# Editing an antibody against a Synechococcales nucleotidyltransferase

The target is a nucleotidyltransferase from Synechococcales: MELEELGLIQAFEFTHELSWLLIRDFLVDQGVAGISGSRDAVREAVVRQLLPQGDETVWMAMIRSRNLTSHPYNPAVAREIADLIVHRYGLAFQQLSGVMLERASSR

The starting antibody Fv, with VH and VL each numbered sequentially: VH: EVKLEESGGGLVQPGGSMKLSCAASGFEFKYRAMDWVRQSPEKGLEWVAEIWNFGDVVAIHYAESVKGRFTVSRDDSKSSVYLQMNSLRAEDTGIYYCSGGFLEYWGQGTLVTVSA VL: QVVLTQSPGIMSASPGEKVTITCSASSSVNKMYWFQQKPGTSPKLWIYSTSNLASGVPARFRGSGSGTSYSLTISRMEAEDAATYYCQQYSNNAYTFGGGTKLEIK

Modelled complex:
């Protein structure tokens, strides 16, 4: 497994954790209480327009990818997660960042 | 070496149906996105559909021009992706490419001709 | 729904000339991809993520740009570079392609 793939996966893990905290804070601000599951949080964020409807599946895939990176490594799975980060997850993070910046600017 | 081989193209009447197949080898098929892209002189390259799986998560998307008429599917045990095309129109005529890995790998294409 | 407009549609270049092909997007995109296609063959990934050359692509090729304006540059035209080049982007769960630029050798 290449060092670049490991670094990318570590950056993904960190960025995903920050995104989850932002999503949770948003939902709390909207008066949503008792979010206990990641899937429910993603669906609620889509309903409340923090996440685009088209991104629900990508965010669900991220949750599964994050769970897989928590276990003993498998080089083939790690390579596929790295490829998904490059082609899909990065775009989803950028979209969330854009929404959050717009919300900050409107205050 | 990655290889993608399309099959199932041919001549079909408007309103008819056809199923394309794509056999893949040389990579870990289970987690790879697979796409269909078509090419015609009139429209150039036109993305048609994508299917990708990651565990129990499945994402399927279609171009607006084919939504409701075409169905993409895959069989990971056979390393194959399929495109079921129904209610075919003259504007669906073209070379259909199977592509994998977010358009990184391409087959040689199979010709679909929709003509009376 | 991002529309990619390539310019020029057709061009000729002599061996050794610098070639620039442009791709304009109707709205901002994050990354641009380029494909090379020769007659009778399938498209080949040529440049990925705006500026990275695909495996086997000669170093004379370069990709650049951001936002709505992207380009493919060949520092010195070679006969083997004659082909049609397509730009491509991904957004809103869909791919779109430019109309292509046919590059001919003089």
């Amino acid at each position: 497994m290449e060092l670049e793939e490991l670094g990318l996966i570590q950056a993904f893990e960190f960025t995903h954790e920050l995104s989850w905290l932002l999503i949770r804070d948003f939902l709390v601000d909207q008066g949503v209480a008792g979010i206990s599951g990641s899937r429910d949080a993603v669906r609620e964020a889509v309903v409340r327009q923090l996440l685009p409807q088209g991104d629900e599946t990508v965010w669900m895939a991220m949750i599964r990818s994050r769970n897989l990176t928590s276990h003993p490594y498998n080089p083939a799975v790690a390579r596929e997660i790295a490829d998904l980060i490059v082609h899909r997850y990065g775009l989803a993070f950028q979209q969330l960042s854009g929404v959050m910046l717009e919300r900050a600017s409107s205050r | 070496e990655v290889k993608l081989e399309e099959s199932g193209g041919g001549l079909v009447q408007p309103g008819g149906s056809m199923k394309l197949s794509c056999a893949a080898s040389g990579f870990e098929f289970k987690y790879r996105a697979m796409d269909w892209v078509r090419q015609s002189p009139e429209k150039g390259l036109e993305w048609v559909a994508e299917i990708w799986n990651f565990g129990d998560v499945v994402a399927i998307h279609y171009a607006e021009s084919v939504k409701g008429r075409f169905t993409v599917s895959r069989d990971d045990s056979k390393s194959s992706v399929y495109l079921q095309m129904n209610s075919l129109r003259a504007e669906d005529t073209g070379i259909y490419y199977c592509s994998g890995g977010f358009l990184e790998y391409w087959g040689q294409g199979t010709l679909v001709t929709v003509s009376a | 729904q991002v529309v990619l407009t390539q310019s020029p549609g057709i061009m000729s270049a002599s061996p050794g000339e610098k070639v620039t092909i442009t791709c304009s997007a109707s709205s901002s995109v994050n990354k641009m991809y380029w494909f090379q296609q020769k007659p009778g063959t399938s498209p080949k990934l040529w440049i990925y993520s705006t500026s990275n050359l695909a495996s086997g692509v000669p170093a004379r090729f370069r990709g650049s740009g951001s936002g709505t304006s992207y380009s493919l540059t060949i520092s010195r035209m070679e006969a083997e570079d004659a082909a049609t080049y397509y730009c491509q982007q991904y957004s809103n769960n869909a791919y779109t392609f430019g109309g292509g630029t046919k590059l001919e050798i003089k």

Every structure and outcome here is a computed view of the interface, not a laboratory measurement.

## 1. What do VH V58T and VL Y95L do together?

VH V58 only grazes target T57, while VL Y95, in CDR-L3, hydrogen-bonds to target R88.

Result: The variant ranks far worse than the starting design and has no reliable binding pose. Leucine cannot make tyrosine's hydrogen bond, a plausible cause, though either edit could contribute.

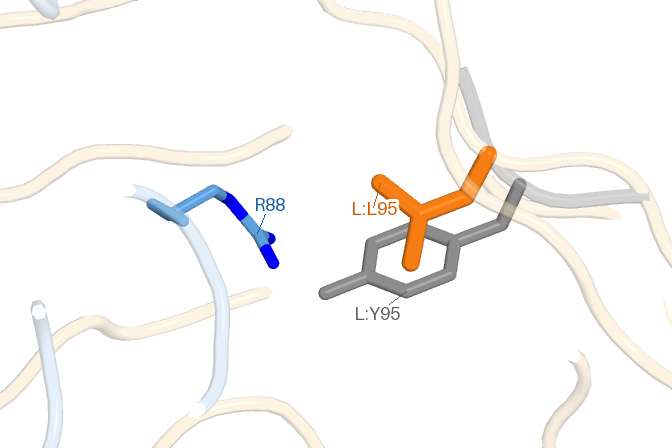
VL Y95L beside target R88, with the old side chain gray, the new one orange and the target blue. Here and below, any dashes link polar atoms that lie close in one sampled model; the discussion ignores those that don't recur across predictions.

## 2. What happens with VL Y95G?

This edit removes the whole side chain that bonds to target R88.

Result: It is predicted to destabilize the complex greatly, leaving the pose uncertain. Glycine offers the arginine neither a ring nor a hydroxyl, and may also loosen the loop.

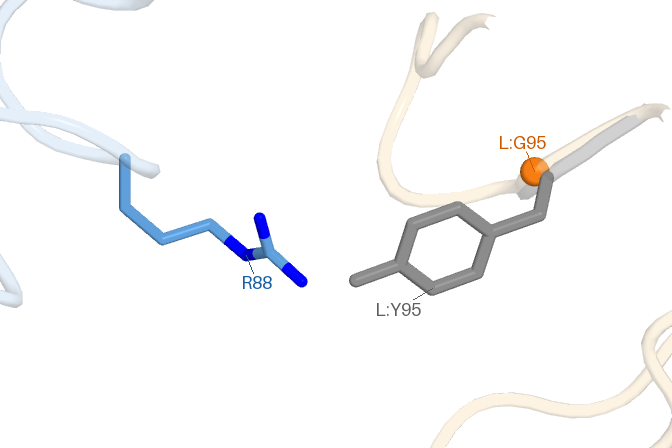
VL Y95G near target R88, overlaid on the earlier pose.

## 3. How does VH R32H fare?

VH R32, in CDR-H1, forms salt bridges with target E80 and D83.

Result: The variant is expected to be a much weaker binder, and its contacts cannot be assigned. Histidine is shorter and mostly neutral, so it probably cannot pair with both acids.

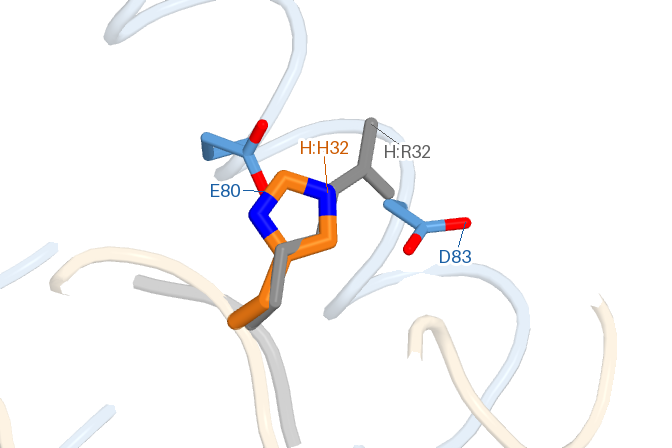
VH R32H with target E80 and D83, overlaid on the earlier pose.

## 4. What does reversing a charge with VH E28K do?

VH E28, also in CDR-H1, rests against target A76.

Result: This variant ranks worse, with no dependable pose. The glutamate has no salt bridge to lose, so its contacts do not readily explain the drop.

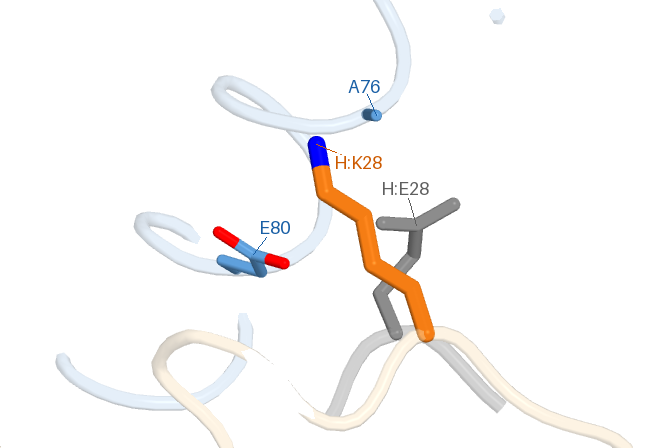
VH E28K near target A76 and E80.

## 5. What follows from VH E50W and VH F102I?

VH E50, in CDR-H2, forms a salt bridge with target R88. VH F102, in CDR-H3, lies against target D83, L84, H87 and R88.

Result: The pair is far inferior by the score, and no clear pose emerges. Tryptophan replaces a complementary charge with bulk, while isoleucine gives up a flat ring. Either change could be responsible.

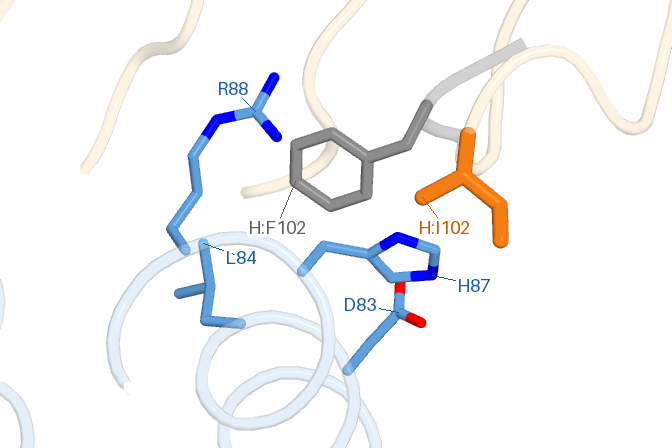
VH F102I among target D83, L84, H87 and R88, overlaid on the earlier pose.

## 6. How does VL Y90K affect the complex?

VL Y90, in CDR-L3, hydrogen-bonds to target R88 and presses against both R88 and L91.

Result: The edit is predicted to destabilize the complex severely, and the antibody's placement is unresolved. The likely costs are the lost ring and hydroxyl, plus a positive charge beside an arginine.

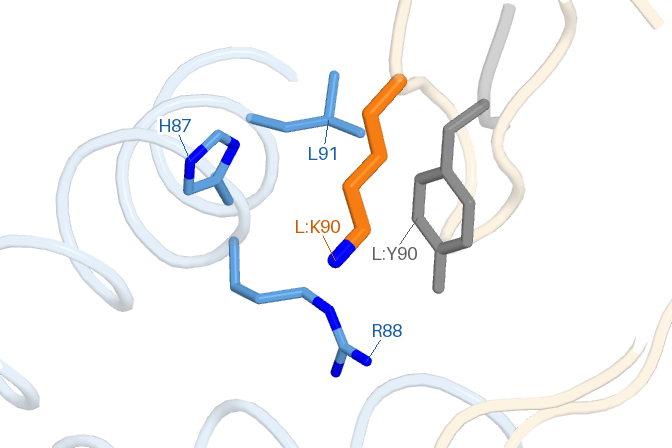
VL Y90K beside target H87, R88 and L91.

## 7. What about VH F102D with VL N30H?

VH F102 covers the target helix around L84. VL N30, in CDR-L1, touches target L91 and hydrogen-bonds to target Q94.

Result: The variant ranks far worse and lacks a trustworthy pose. Burying aspartate against a leucine is probably costly, but its effect cannot be separated from the histidine's.

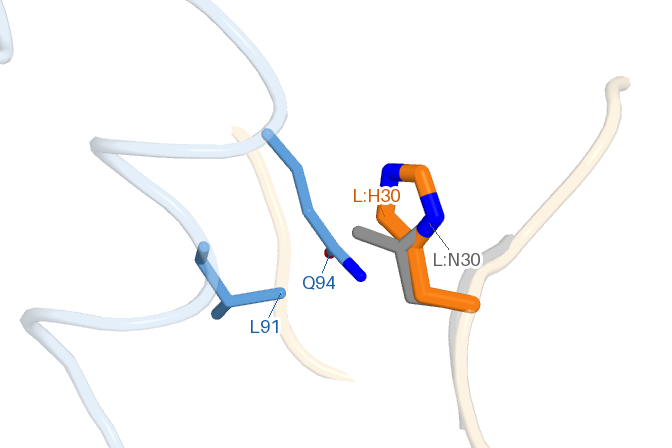
VL N30H near target L91 and Q94, overlaid on the earlier pose.

## 8. What does VL N93S change?

VL N93, in CDR-L3, hydrogen-bonds to the backbone of target G54.

Result: A weaker binder is expected, with its pose in doubt. Serine can also donate a hydrogen bond, but it may be too short to reach this one.

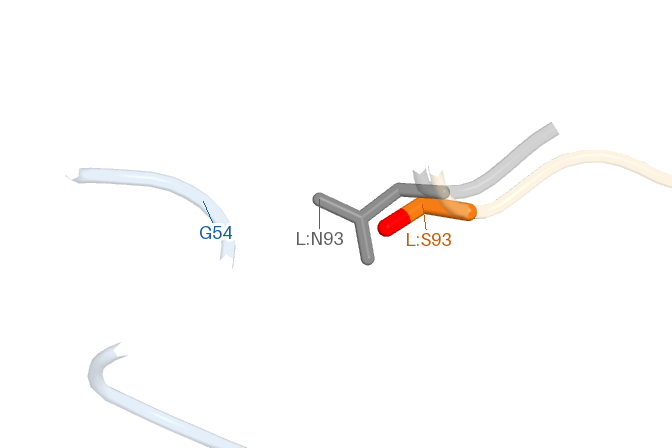
VL N93S beside target G54.

## 9. How does VH F102Q compare?

This time the ring against target D83, L84, H87 and R88 is the only thing replaced.

Result: The variant is far inferior by the score and cannot be placed with confidence. A flexible, polar glutamine seems a poor substitute for a broad aromatic face.

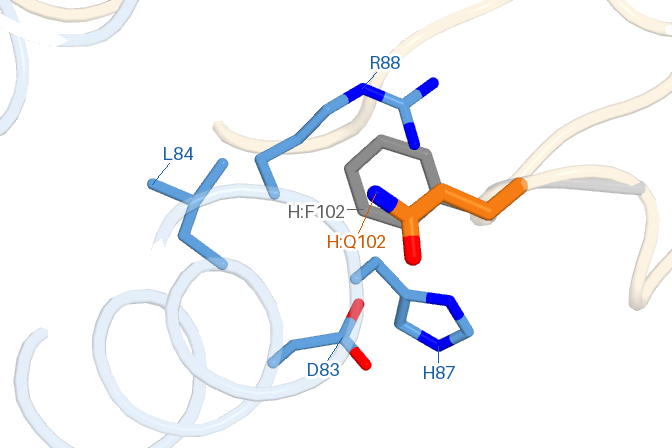
VH F102Q among target D83, L84, H87 and R88, overlaid on the earlier pose.

## 10. What do VH K30E and VH Y31T do together?

Both sit in CDR-H1. VH K30 has no persistent target contact, and VH Y31 leans on target E80.

Result: The variant ranks better and becomes the best design so far, so both edits carry forward. VH T31 still touches target E80, and VH E30 makes no lasting contact. The contacts do not explain the gain, and neither edit can be credited alone.

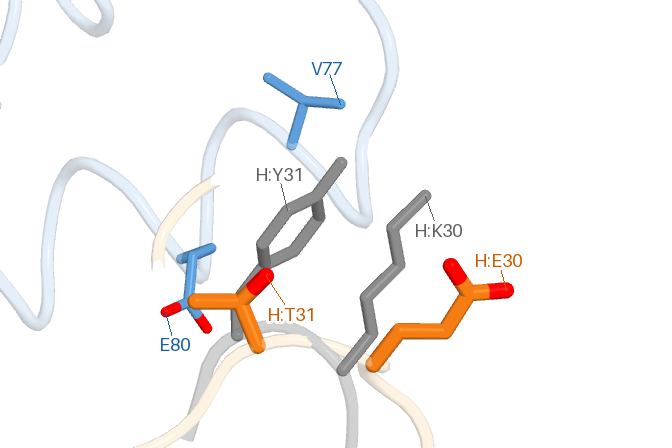
VH K30E and VH Y31T with target V77 and E80.

## 11. What happens with VL Y95F?

This edit keeps the ring of VL Y95 and removes the hydroxyl, its means of hydrogen-bonding to target R88.

Result: The variant is expected to be a much weaker binder than the best design so far, and it has no settled pose. Since only an oxygen is missing, the hydrogen bond probably matters, consistent with the leucine and glycine variants.

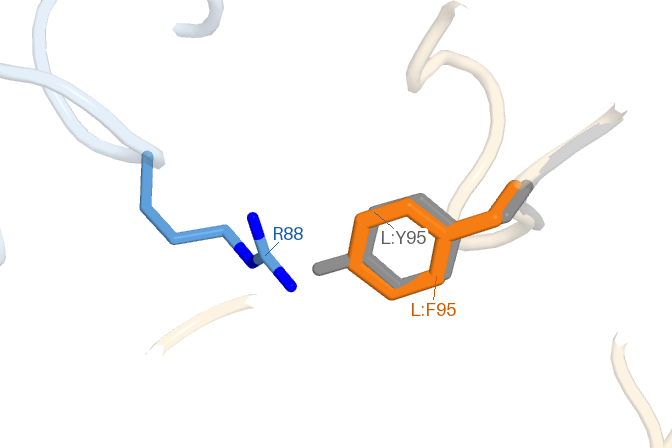
VL Y95F near target R88, overlaid on the earlier pose.

## 12. How do VL Y90Q and VL N93Q fare?

VL Y90 engages target R88 and L91, while VL N93 bonds to the target backbone at G54.

Result: Together they are predicted to destabilize the complex greatly, leaving no reliable contacts to inspect. The first edit removes a ring and the second lengthens an amide side chain, so either may disturb the fit of CDR-L3.

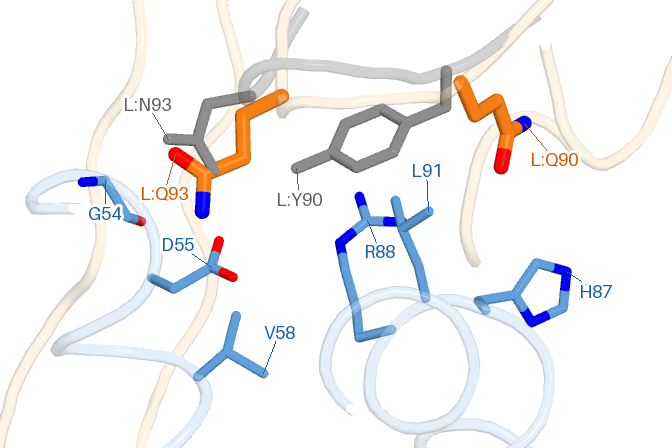
VL Y90Q and VL N93Q near target G54, R88 and L91, overlaid on the earlier pose.

## 13. What does VH F102L do?

Leucine keeps the hydrophobic character of VH F102, which contacts target D83, L84, H87 and R88.

Result: The variant ranks far worse, with an uncertain pose. Hydrophobicity alone appears insufficient. All four replacements tried here fit a need for a flat ring against the target's histidine and arginine.

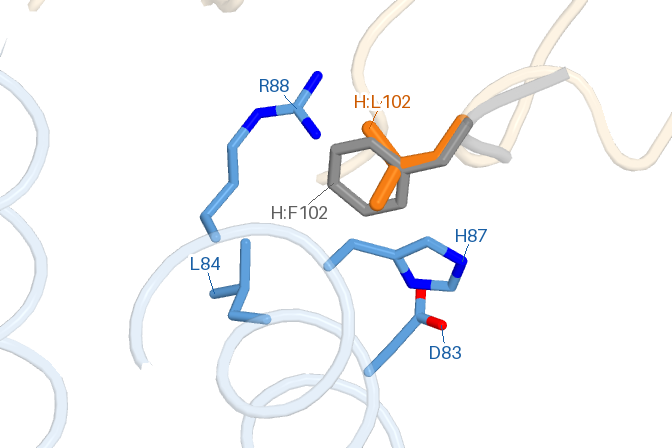
VH F102L among target D83, L84, H87 and R88, overlaid on the earlier pose.

## 14. What does VH F54I do?

Isoleucine keeps the hydrophobic character of VH F54, in CDR-H2, which contacts target A61, R64, S65, L68 and L84.

Result: The edit is predicted to stabilize the complex and joins the best design so far. VH I54 exchanges target S65 for E80 while keeping the other partners, and VH W52 gains contact with target R88. The smaller, branched side chain may let the loop settle more snugly against the helices.

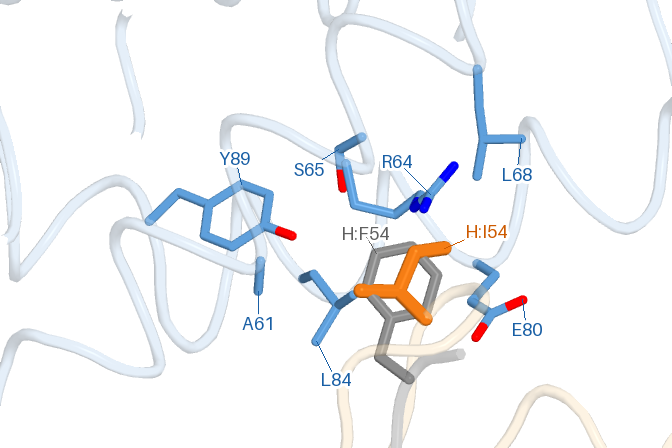
VH F54I among target A61, R64, S65, L68, E80 and L84.

## 15. How does VH G101R affect the complex?

VH G101, in CDR-H3, has no side chain and no consistent contact with the target.

Result: The variant is superior by the score and becomes the best design so far. VH R101 forms a salt bridge with target D83, and VH W52 now also touches target V58. The new charge pair is the likely source of the gain.

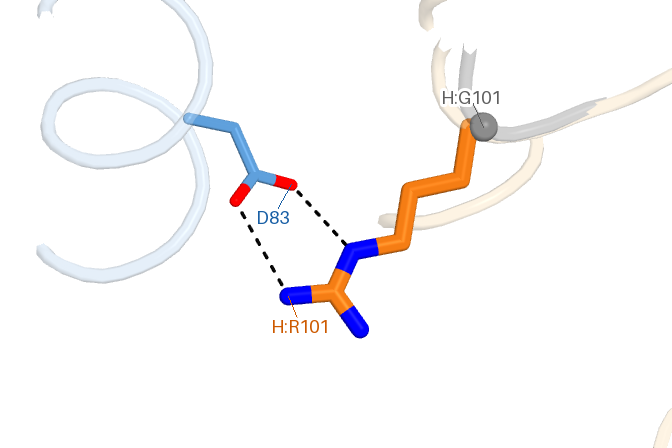
VH G101R beside target D83.

## 16. What follows from VL Y90N and VL Y95F?

Both tyrosines hydrogen-bond to target R88, and VL Y90 also lies against target R88 and L91.

Result: The variant ranks worse and is set aside. VL N90 only brushes target H87, R88 and L91, while VL F95 touches target R88 without a hydrogen bond. VH W52 loses target V58, and VL N30 loses target L91.

New hydrogen bonds link VL N92 to target Q95 and VL N93 to target D55, and VH R101 adds packing against target D83. These gains apparently cannot make up for the looser hold around the target's arginine.

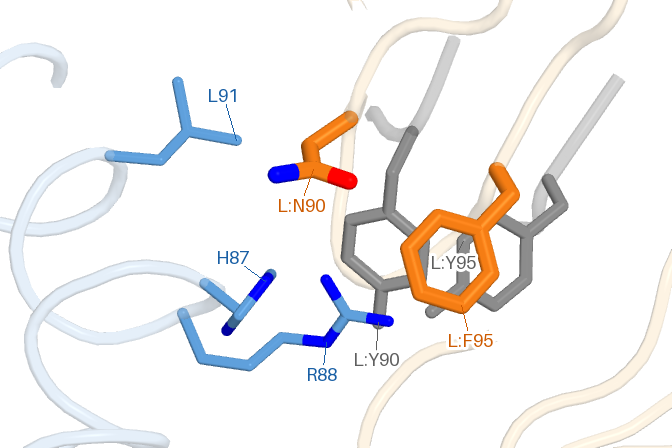
VL Y90N and VL Y95F with target H87, R88 and L91.

## 17. What does VL N30V change?

VL N30 touches target L91 and makes a hydrogen bond to target Q94.

Result: The variant ranks about the same, so the best design so far keeps its asparagine. VL V30 rests against both target residues, and VL K31 gains a hydrogen bond to the backbone of target V86. These contacts may offset the lost bond.

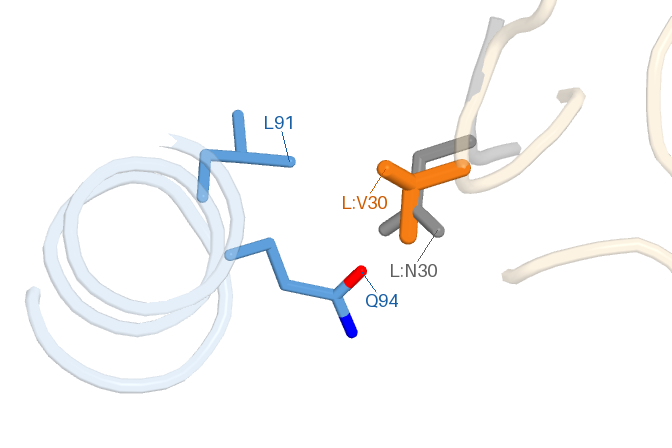
VL N30V beside target L91 and Q94.

## What this target wants from a binder

The overall best is variant 15, carrying VH K30E, Y31T, F54I and G101R: VH: EVKLEESGGGLVQPGGSMKLSCAASGFEFETRAMDWVRQSPEKGLEWVAEIWNIGDVVAIHYAESVKGRFTVSRDDSKSSVYLQMNSLRAEDTGIYYCSGRFLEYWGQGTLVTVSA VL: QVVLTQSPGIMSASPGEKVTITCSASSSVNKMYWFQQKPGTSPKLWIYSTSNLASGVPARFRGSGSGTSYSLTISRMEAEDAATYYCQQYSNNAYTFGGGTKLEIK

It ranks far better than the starting design, and its interface is predicted with confidence.

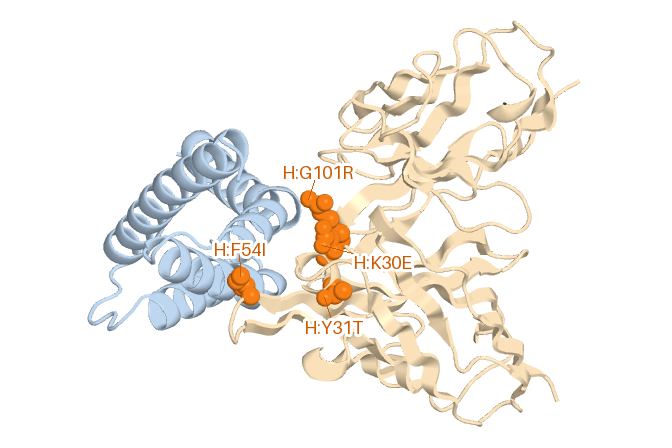
The final complex, with the target pale blue, the binder pale orange and the side chains changed from the start as orange spheres.

The predictions favor surrounding target R88 with an acid at VH 50, hydrogen-bonding tyrosines at VL 90 and VL 95, and aromatic rings at VH 52 and VH 102. They also favor a positive charge facing target D83, supplied by VH R101. Arginine is preferred to histidine at VH 32 in the starting design, although its salt bridges are not among the final contacts.

Along the target surface formed by M60, A61, R64, L68 and L84, the modelled interface uses compact hydrophobic residues, VH I54 and VH V57, while VH D56 pairs with target R64. The case for VH W52, D56 and V57 rests on contacts alone, since none is edited. At the edges, asparagine at VL 93 reaches the target backbone, and VL 30 accepts either asparagine or valine.

The predictions argue against replacing the VH F102 ring, even with leucine, removing the VL Y95 hydroxyl, or putting lysine at VL 90 or VH 28. Aromatic residues need judging one site at a time: the ring is favored at VH 102, but isoleucine ranks better at VH 54.